Q: The target is the bacterial ribosomal silencing factor RsfS: MTSLELAQKAAAILDNKKADELKVLGIRELSVLADYFVLATGTSSTHVKALADELEFQLKETGTMPDHVEGYRSNSWILLDYGHVVIHVFTAEARRFYDLDRLWQDAENIELNFLSKAE

The starting antibody Fv, numbered sequentially along each chain, is: VH: EVQLVQSGAEVKKPGESLKISCKGSGYTFTDFQIGWVRQMPGKGLEWMGIIDPYDSFIRYSPSFQGQVTISADKSITTAYLQWSSLKASDTAMYYCARFPFTIRQAGSLLWGQGTLVTVSS VL: DIVMTQTPLSSPVTLGQPASISCRSSQSLFLLYTTSILSWLQQRPGQPPRLLIYEASNRASGVPDRFSGSGAGTDFTLKISRVEAEDVGVYYCMQDLKLPPTFGGGTKVEIK

In silico complex, binder last:
């Protein structure tokens, strides 16, 4: 599975579990640290944890394991590091406070192919 | 043993071409990026550019865009830095460095031994 | 580009005494809310650079515990608690959060 395919699959899982403000950012031209970031917002810390748990579970079912997972102490921002794809799940408050959207505002917004509902 | 081994020192005249090499060994070459750094005599470090050897994706520093060519041959785990026409101002030490590819690898930065390039009449 | 400003330019130190080097970035180096993507490099005379500290405060493998890094965001410090003869050289801060990676101007540590 390519990095783009992983990012799209992660976004689809999060969308199916009702994540808000879903974005896939192309990072490769801006940093050496990853190819894509996936950003999502949960409605509560409980929802943030549920999103992260479901994502990790479904990706594990396909043989994809994270290199590192962080943020389960507060569940206000959970990071799932899949190497070239880094997934960030926030509460709305944490997303505004840490402001990764602004920090990486020059990144390409990757079109979410699973959101094509005009068929 | 994980290492980056660079080609030997070069003494060149202005206008000559040059290609120097950086061979990675002891690790999976396509799992990391290779960057090139210039150090002019008695000066600090200047990042020149970086290549992902998996697909040859290259980013140059604006200061070096158009002045050098970076390439890699993953079949022999080697990256290259190349000038088509050297200038005396290219006299410097040139390092290759293995940059981390992911956040988890942040402590994996590794430097080659350097290649001294001297350009003089 | 993220500008890295390093002070002092030269730090002559009596053997066994501490040294302290400051680095300031023109932009925040936070990636995670507690992690700053800032490295310290050592270059001994005639040698290539060597990684000392990554993520602001983590010592690289084989680095003695007399070296410590601190700071976050835009302001960072490298400390050598007791300078030894082998610590002579130039020290650089470096960021690789955003391309292009950029370096501080360097601090020469020498025994006086």
């Amino acid at each position: 599975m390519t990095s783009l395919e992983l990012a799209q699959k992660a976004a689809a899982i999060l969308d199916n579990k009702k994540a808000d403000e879903l974005k896939v950012l192309g990072i490769r031209e801006l940093s050496v640290l990853a190819d894509y970031f996936v950003l999502a917002t949960g409605t509560s810390s409980t929802h943030v944890k549920a999103l992260a748990d479901e994502l990790e579970f479904q990706l594990k079912e396909t043989g994809t394991m994270p290199d590192h997972v962080e943020g389960y102490r507060s569940n206000s921002w959970i990071l799932l590091d899949y190497g070239h794809v880094v997934i960030h799940v926030f509460t709305a408050e944490a997303r505004r406070f840490y402001d990764l959207d602004r920090l990486w505002q020059d990144a390409e917004n990757i079109e979410l192919n699973f959101l094509s509902k005009a068929e | 043993e994980v290492q980056l081994v660079q080609s030997g020192a070069e003494v060149k005249k202005p206008g000559e071409s040059l290609k120097i090499s950086c061979k990675g060994s002891g690790y999976t070459f396509t799992d990391f990026q290779i960057g090139w750094v210039r150090q002019m005599p008695g000066k600090g470090l200047e990042w020149m550019g970086i290549i992902d050897p998996y697909d040859s994706f290259i980013r140059y520093s604006p200061s070096f865009q158009g002045q050098v060519t970076i390439s890699a041959d993953k079949s022999i785990t080697t990256a290259y830095l190349q000038w088509s026409s050297l200038k005396a101002s290219d006299t410097a030490m040139y390092y290759c460095a293995r940059f981390p590819f992911t956040i988890r690898q942040a402590g994996s930065l590794l430097w080659g031994q350097g290649t001294l390039v001297t350009v003089s009449s | 580009d993220i500008v890295m400003t390093q002070t002092p330019l030269s730090s002559p130190v009596t053997l066994g005494q501490p040294a302290s080097i400051s680095c300031r970035s023109s932009q925040s180096l936070f990636l995670l809310y507690t992690t700053s993507i800032l490295s310290w490099l050592q270059q001994r005379p005639g040698q290539p650079p060597r990684l000392l500290i990554y993520e602001a405060s983590n010592r690289a493998s084989g680095v003695p515990d007399r070296f410590s890094g601190s700071g976050a965001g835009t302001d960072f410090t490298l400390k050598i608690s007791r300078v030894e003869a082998e610590d002579v050289g130039v020290y650089y801060c470096m960021q690789d959060l955003k391309l292009p990676p950029t370096f501080g101007g360097g601090t020469k540590v020498e025994i006086k």

A: Every structure and binding outcome here is predicted, not measured.

Q: What does light L32S do?

A: Light Leu32, in CDR-L1, rests against the target's Glu70, Trp77 and Leu79. The swap brings a large predicted gain, and this mutant becomes the parent sequence. Serine still touches Leu79 and now hydrogen-bonds to Glu70, while heavy Arg104 gains a salt bridge to target Asp67. A small hydroxyl group probably suits the acidic neighbor better than a bulky hydrocarbon.

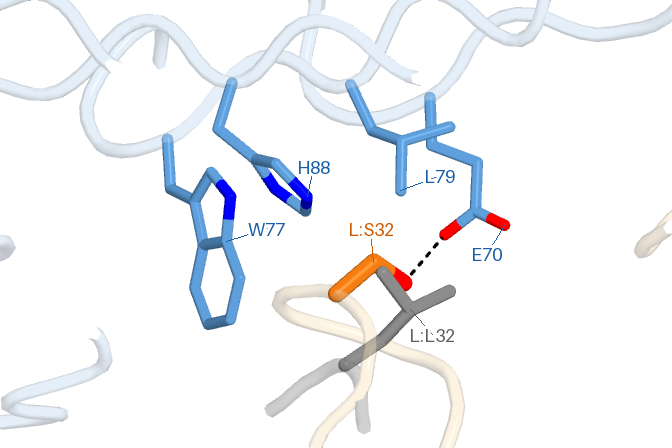
Light L32S, with the old side chain gray, the new one orange, and target Glu70, Trp77, Leu79 and His88 blue. Each close-up shows one of several predicted models, with close polar atoms joined by dashes; only those that persist from model to model count as bonds in the text.

Q: And heavy R59S?

A: Heavy Arg59, in CDR-H2, hydrogen-bonds to the backbone of target Arg28. The mutant comes out behind the parent sequence in the prediction. Serine makes no lasting target contact, probably because it is too short.

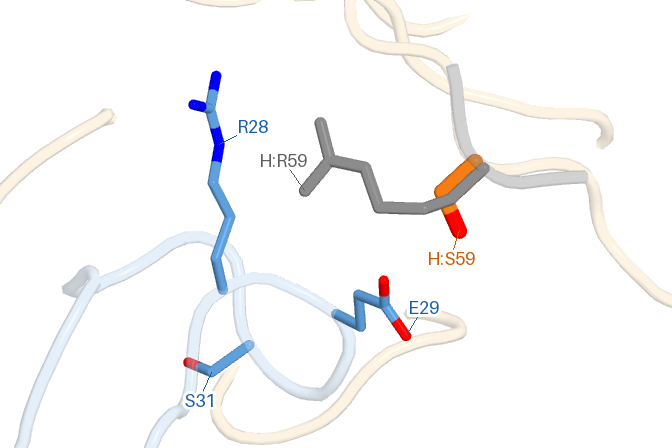
Heavy R59S beside target Arg28, Glu29 and Ser31.

Q: What about light L99P?

A: Light Leu99, in CDR-L3, lies against target Leu30, Ser31 and Val32, and shares a backbone-to-backbone hydrogen bond with Leu30. This swap is a large predicted loss. The mutant cannot be placed reliably on the target, so its contacts are unknown. Proline lacks an amide hydrogen and constrains the loop, which could disrupt the backbone pairing.

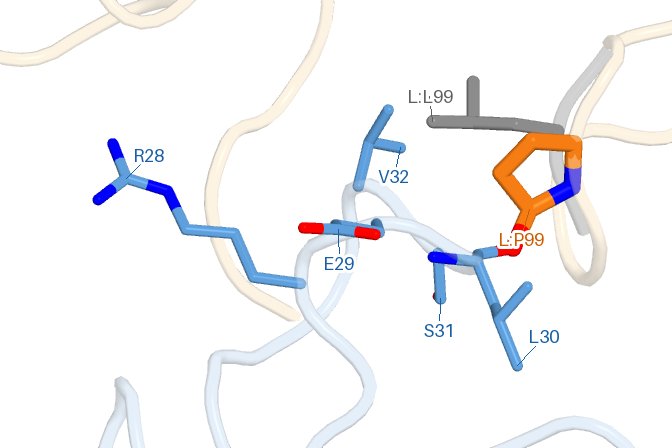
Light L99P with the target stretch from Arg28 to Val32.

Q: How does heavy F57Y fare?

A: Heavy Phe57, in CDR-H2, leans on target Arg28 and Glu29. Predicted binding is about level, so the parent sequence stays. Tyrosine keeps the Arg28 contact but not the one with Glu29. Either ring seems adequate, and the hydroxyl adds no evident benefit.

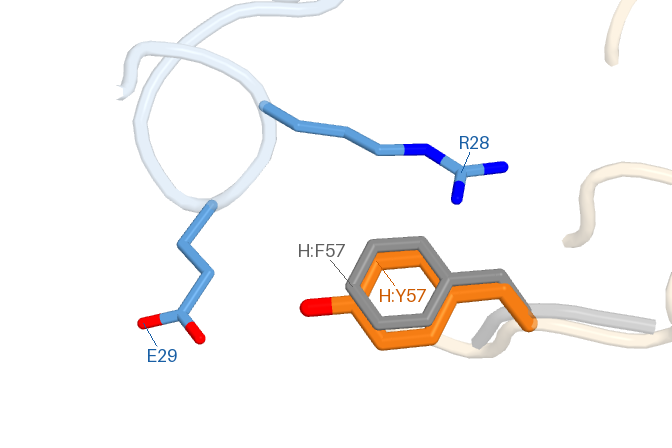
Heavy F57Y next to target Arg28 and Glu29.

Q: Suppose heavy R59S/light L99V are made together?

A: Heavy Arg59 bonds to the target's Arg28 backbone, and light Leu99 covers target Leu30 through Val32. The mutant is expected to be a much weaker binder. Serine only grazes target Glu29, while valine keeps the backbone bond and its contacts with Leu30 and Ser31 but loses Val32. Since R59S alone costs less, leucine's longer reach probably matters, though valine is not seen on its own.

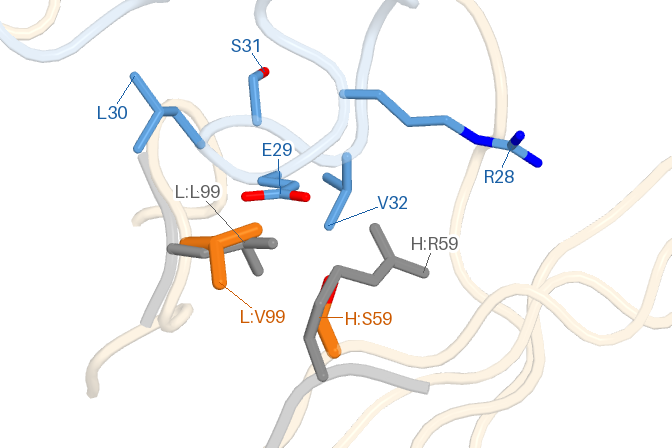
Heavy R59S/light L99V along target Arg28 through Val32.

Q: What happens with heavy R104Y/light T34I?

A: Heavy Arg104, in CDR-H3, forms a salt bridge with target Asp67, and light Thr34, in CDR-L1, hydrogen-bonds to target Glu70. The result is a predicted loss. Tyrosine sits against target Asp67 and His68, and isoleucine against Glu70, but both polar links are gone. These acids likely prefer their original partners, although the cost cannot be divided between the swaps.

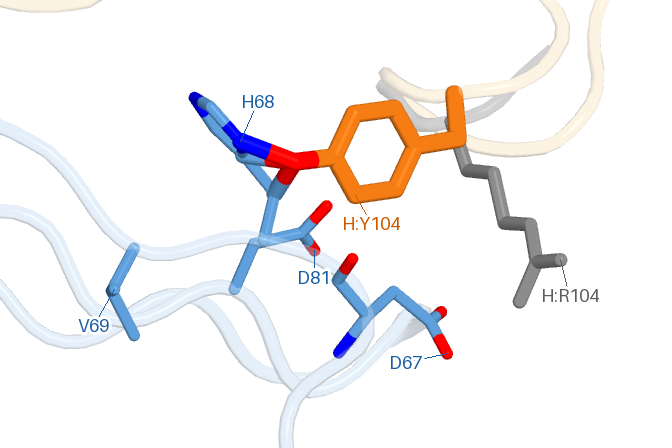
Heavy R104Y among target Asp67, His68, Val69 and Asp81.

Q: And heavy R59T/light S28R?

A: Heavy Arg59 has its bond to the target's Arg28 backbone, whereas light Ser28, in CDR-L1, just brushes target Leu103. In the prediction, this pair falls behind. The new arginine hydrogen-bonds to the backbone of target Phe97, but threonine finds no stable partner. The resemblance to heavy R59S suggests that losing Arg59 outweighs the added bond.

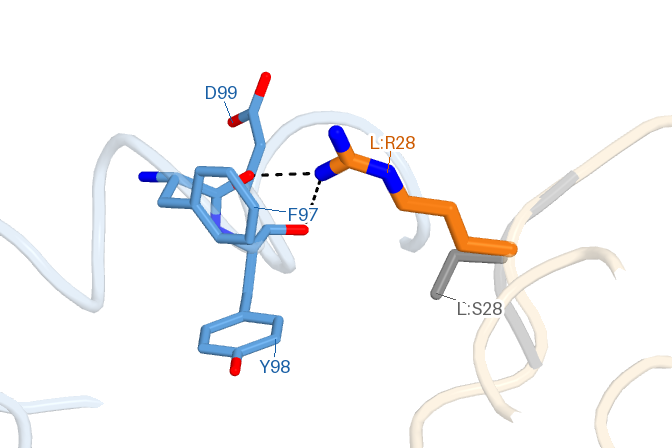
Light S28R near target Phe97, Tyr98 and Asp99.

Q: What comes of light Y33V/T35S?

A: In CDR-L1, light Tyr33 touches target Tyr98, and light Thr35 hydrogen-bonds to target Glu70. The prediction is essentially unchanged, and neither swap is kept. Valine contacts target Trp77 as well as Tyr98, while serine hardly reaches Glu70. The effects may cancel, or both may be small.

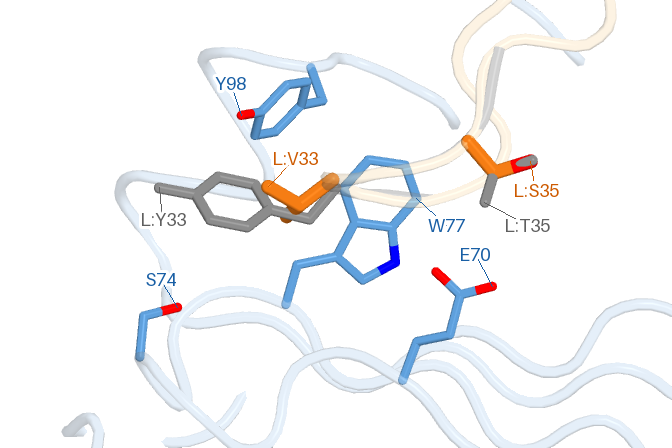
Light Y33V/T35S with target Glu70, Ser74, Trp77 and Tyr98.

Q: How about light F30I?

A: Light Phe30, also in CDR-L1, nestles against target Trp77 and Tyr98. The mutant is expected to bind about as well as the parent sequence, which stays. Isoleucine holds both contacts, though light Thr35 loses its bond to target Glu70. Hydrophobic bulk appears sufficient here, even without a ring.

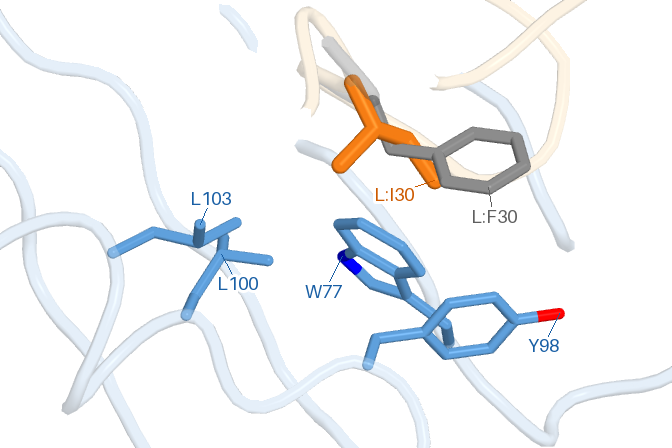
Light F30I among target Trp77, Tyr98, Leu100 and Leu103.

Q: And light Y33N?

A: Light Tyr33 rests on target Tyr98. Replacing it gives a predicted tie, and the swap is not carried forward. Asparagine touches target Trp77 and Tyr98, as valine does, suggesting that this position accepts quite different side chains.

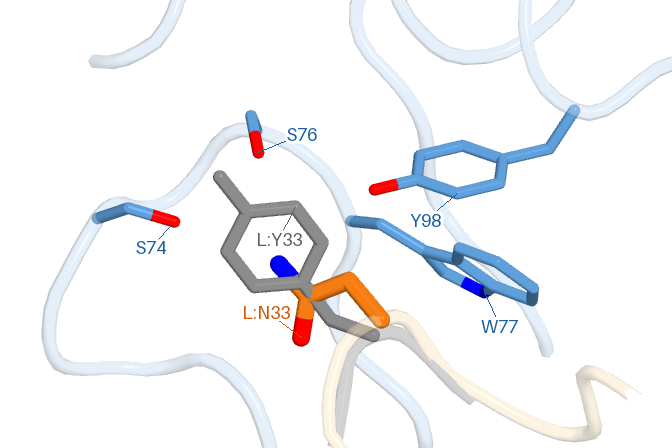
Light Y33N beside target Ser74, Ser76, Trp77 and Tyr98.

Q: What does heavy F101S do?

A: Heavy Phe101, in CDR-H3, lies against target His84. The mutant comes out far ahead in the prediction and becomes the parent sequence. Serine only skims target Val32, Leu33, Ala34 and His84, while neighboring heavy Pro100 now meets Leu33. These contacts hardly explain so large a change, but removing the ring may relieve crowding and let the loop settle.

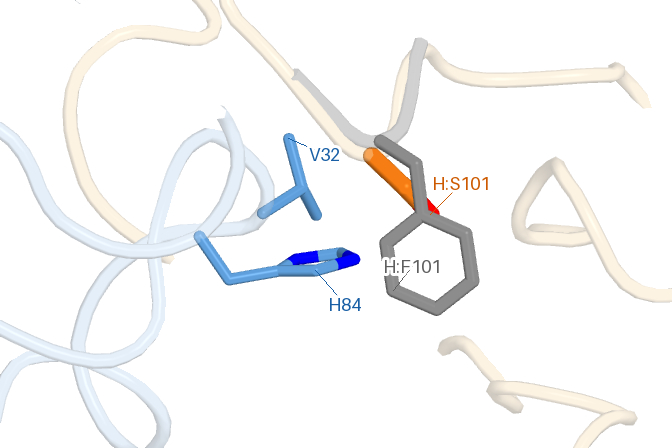
Heavy F101S with target Val32 and His84.

Q: What about light Y33E/P101I?

A: Light Tyr33 touches target Tyr98, and light Pro101, in CDR-L3, has no consistent target contact. Together the swaps give a predicted gain, and both enter the parent sequence. Glutamate keeps the Tyr98 contact and hydrogen-bonds to target Ser74. Isoleucine still has no steady partner on the target, but heavy Ile50 now reaches target Val32. The new bond could be responsible, as could an indirect shift in CDR-L3, since neither swap appears alone.

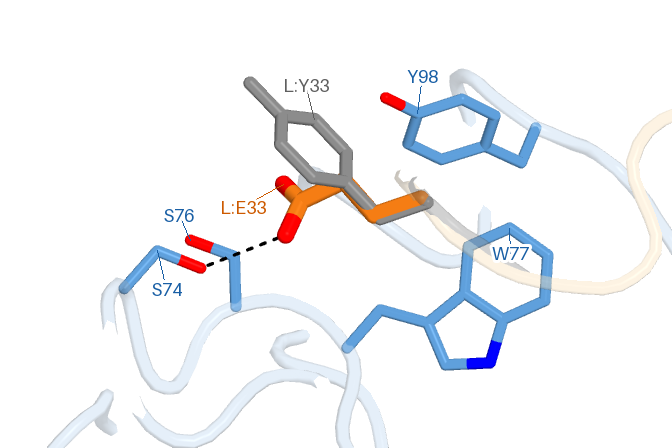
Light Y33E near target Ser74, Ser76, Trp77 and Tyr98.

Q: How does heavy I103F/light S32N fare?

A: Heavy Ile103, in CDR-H3, fits against His68, Asp81 and Val86 on the target's strands. Light Ser32 bonds to target Glu70 and touches Leu79. A large predicted loss follows. Of its position's contacts, phenylalanine retains only Asp81. Asparagine keeps serine's contacts and adds target Trp77, which light Phe30 loses. New contacts form elsewhere, including a bond from light Glu33 to target Ser76, yet do not compensate. Either larger side chain, or both, may fit poorly.

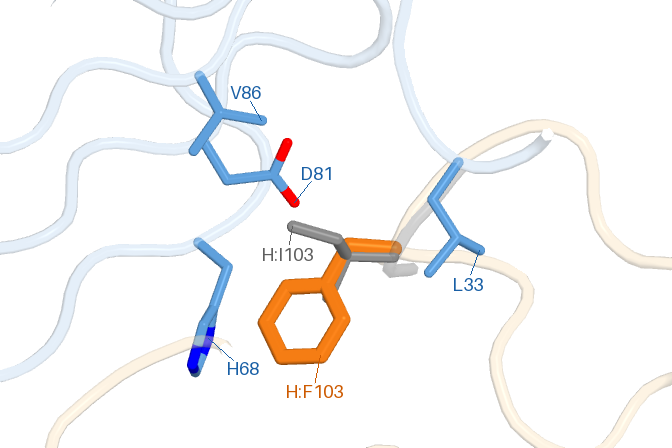
Heavy I103F among target Leu33, His68, Asp81 and Val86.

Q: And light I37M?

A: Light Ile37, in CDR-L1, contacts target Leu33. Predicted binding holds about steady, so the parent sequence is retained. Methionine also reaches Leu33, although heavy Ile50, heavy Pro100 and light Glu33 lose their packing against the target. Either hydrophobic side chain seems to serve.

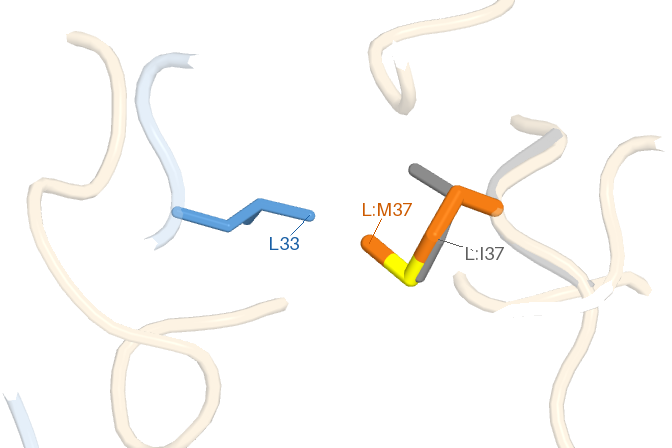
Light I37M next to target Leu33.

Q: Which sequence is best overall?

A: The one carrying heavy F101S and light L32S/Y33E/P101I. It is expected to be a much stronger binder than the start, and its interface is modelled with confidence. Its sequence is: VH: EVQLVQSGAEVKKPGESLKISCKGSGYTFTDFQIGWVRQMPGKGLEWMGIIDPYDSFIRYSPSFQGQVTISADKSITTAYLQWSSLKASDTAMYYCARFPSTIRQAGSLLWGQGTLVTVSS VL: DIVMTQTPLSSPVTLGQPASISCRSSQSLFLSETTSILSWLQQRPGQPPRLLIYEASNRASGVPDRFSGSGAGTDFTLKISRVEAEDVGVYYCMQDLKLPITFGGGTKVEIK

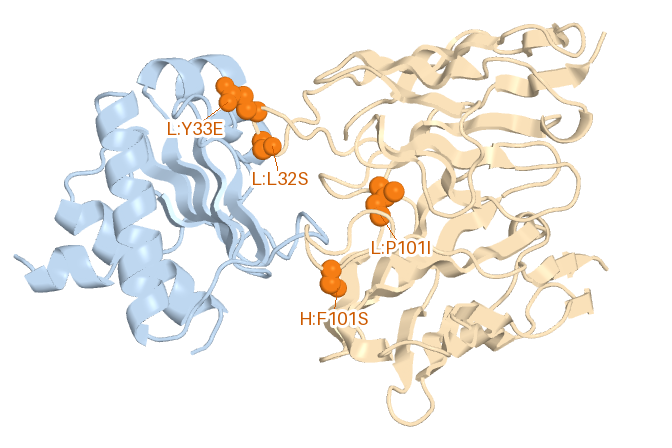
The whole final complex, with the target pale blue, the binder pale orange, and side chains that differ from the start as orange spheres.

Q: So what does this target want from a binder?

A: The predictions favor a close fit along the target loop from Arg28 to Leu33. Heavy Asp52 and Asp55 form salt bridges with target Arg28, heavy Arg59 bonds to its backbone, and an aromatic ring at heavy 57 lies against it. Light Leu99 pairs with the backbone of target Leu30, heavy Gln33 bonds to that of Val32, and a hydrophobic side chain at light 37 covers target Leu33.

On the target's strands, they favor polar partners for the acids: heavy Arg104 for Asp67, and light Ser32, Thr34 and Thr35 for Glu70, though the Thr35 bond looks dispensable. Heavy Ile103 supplies compact hydrophobic packing. Elsewhere, phenylalanine or isoleucine at light 30 suits target Trp77 and Tyr98, and light Leu97 and Lys98 rest on target Trp104. Light 33 is tolerant, with glutamate favored in combination with light Ile101.

The predictions prefer serine to phenylalanine at heavy 101 and to leucine at light 32. They disfavor short side chains at heavy 59, and proline or probably valine at light 99. Judging from paired swaps only, they also disfavor removing the polar links of heavy Arg104 and light Thr34 together, or enlarging both heavy Ile103 and light Ser32.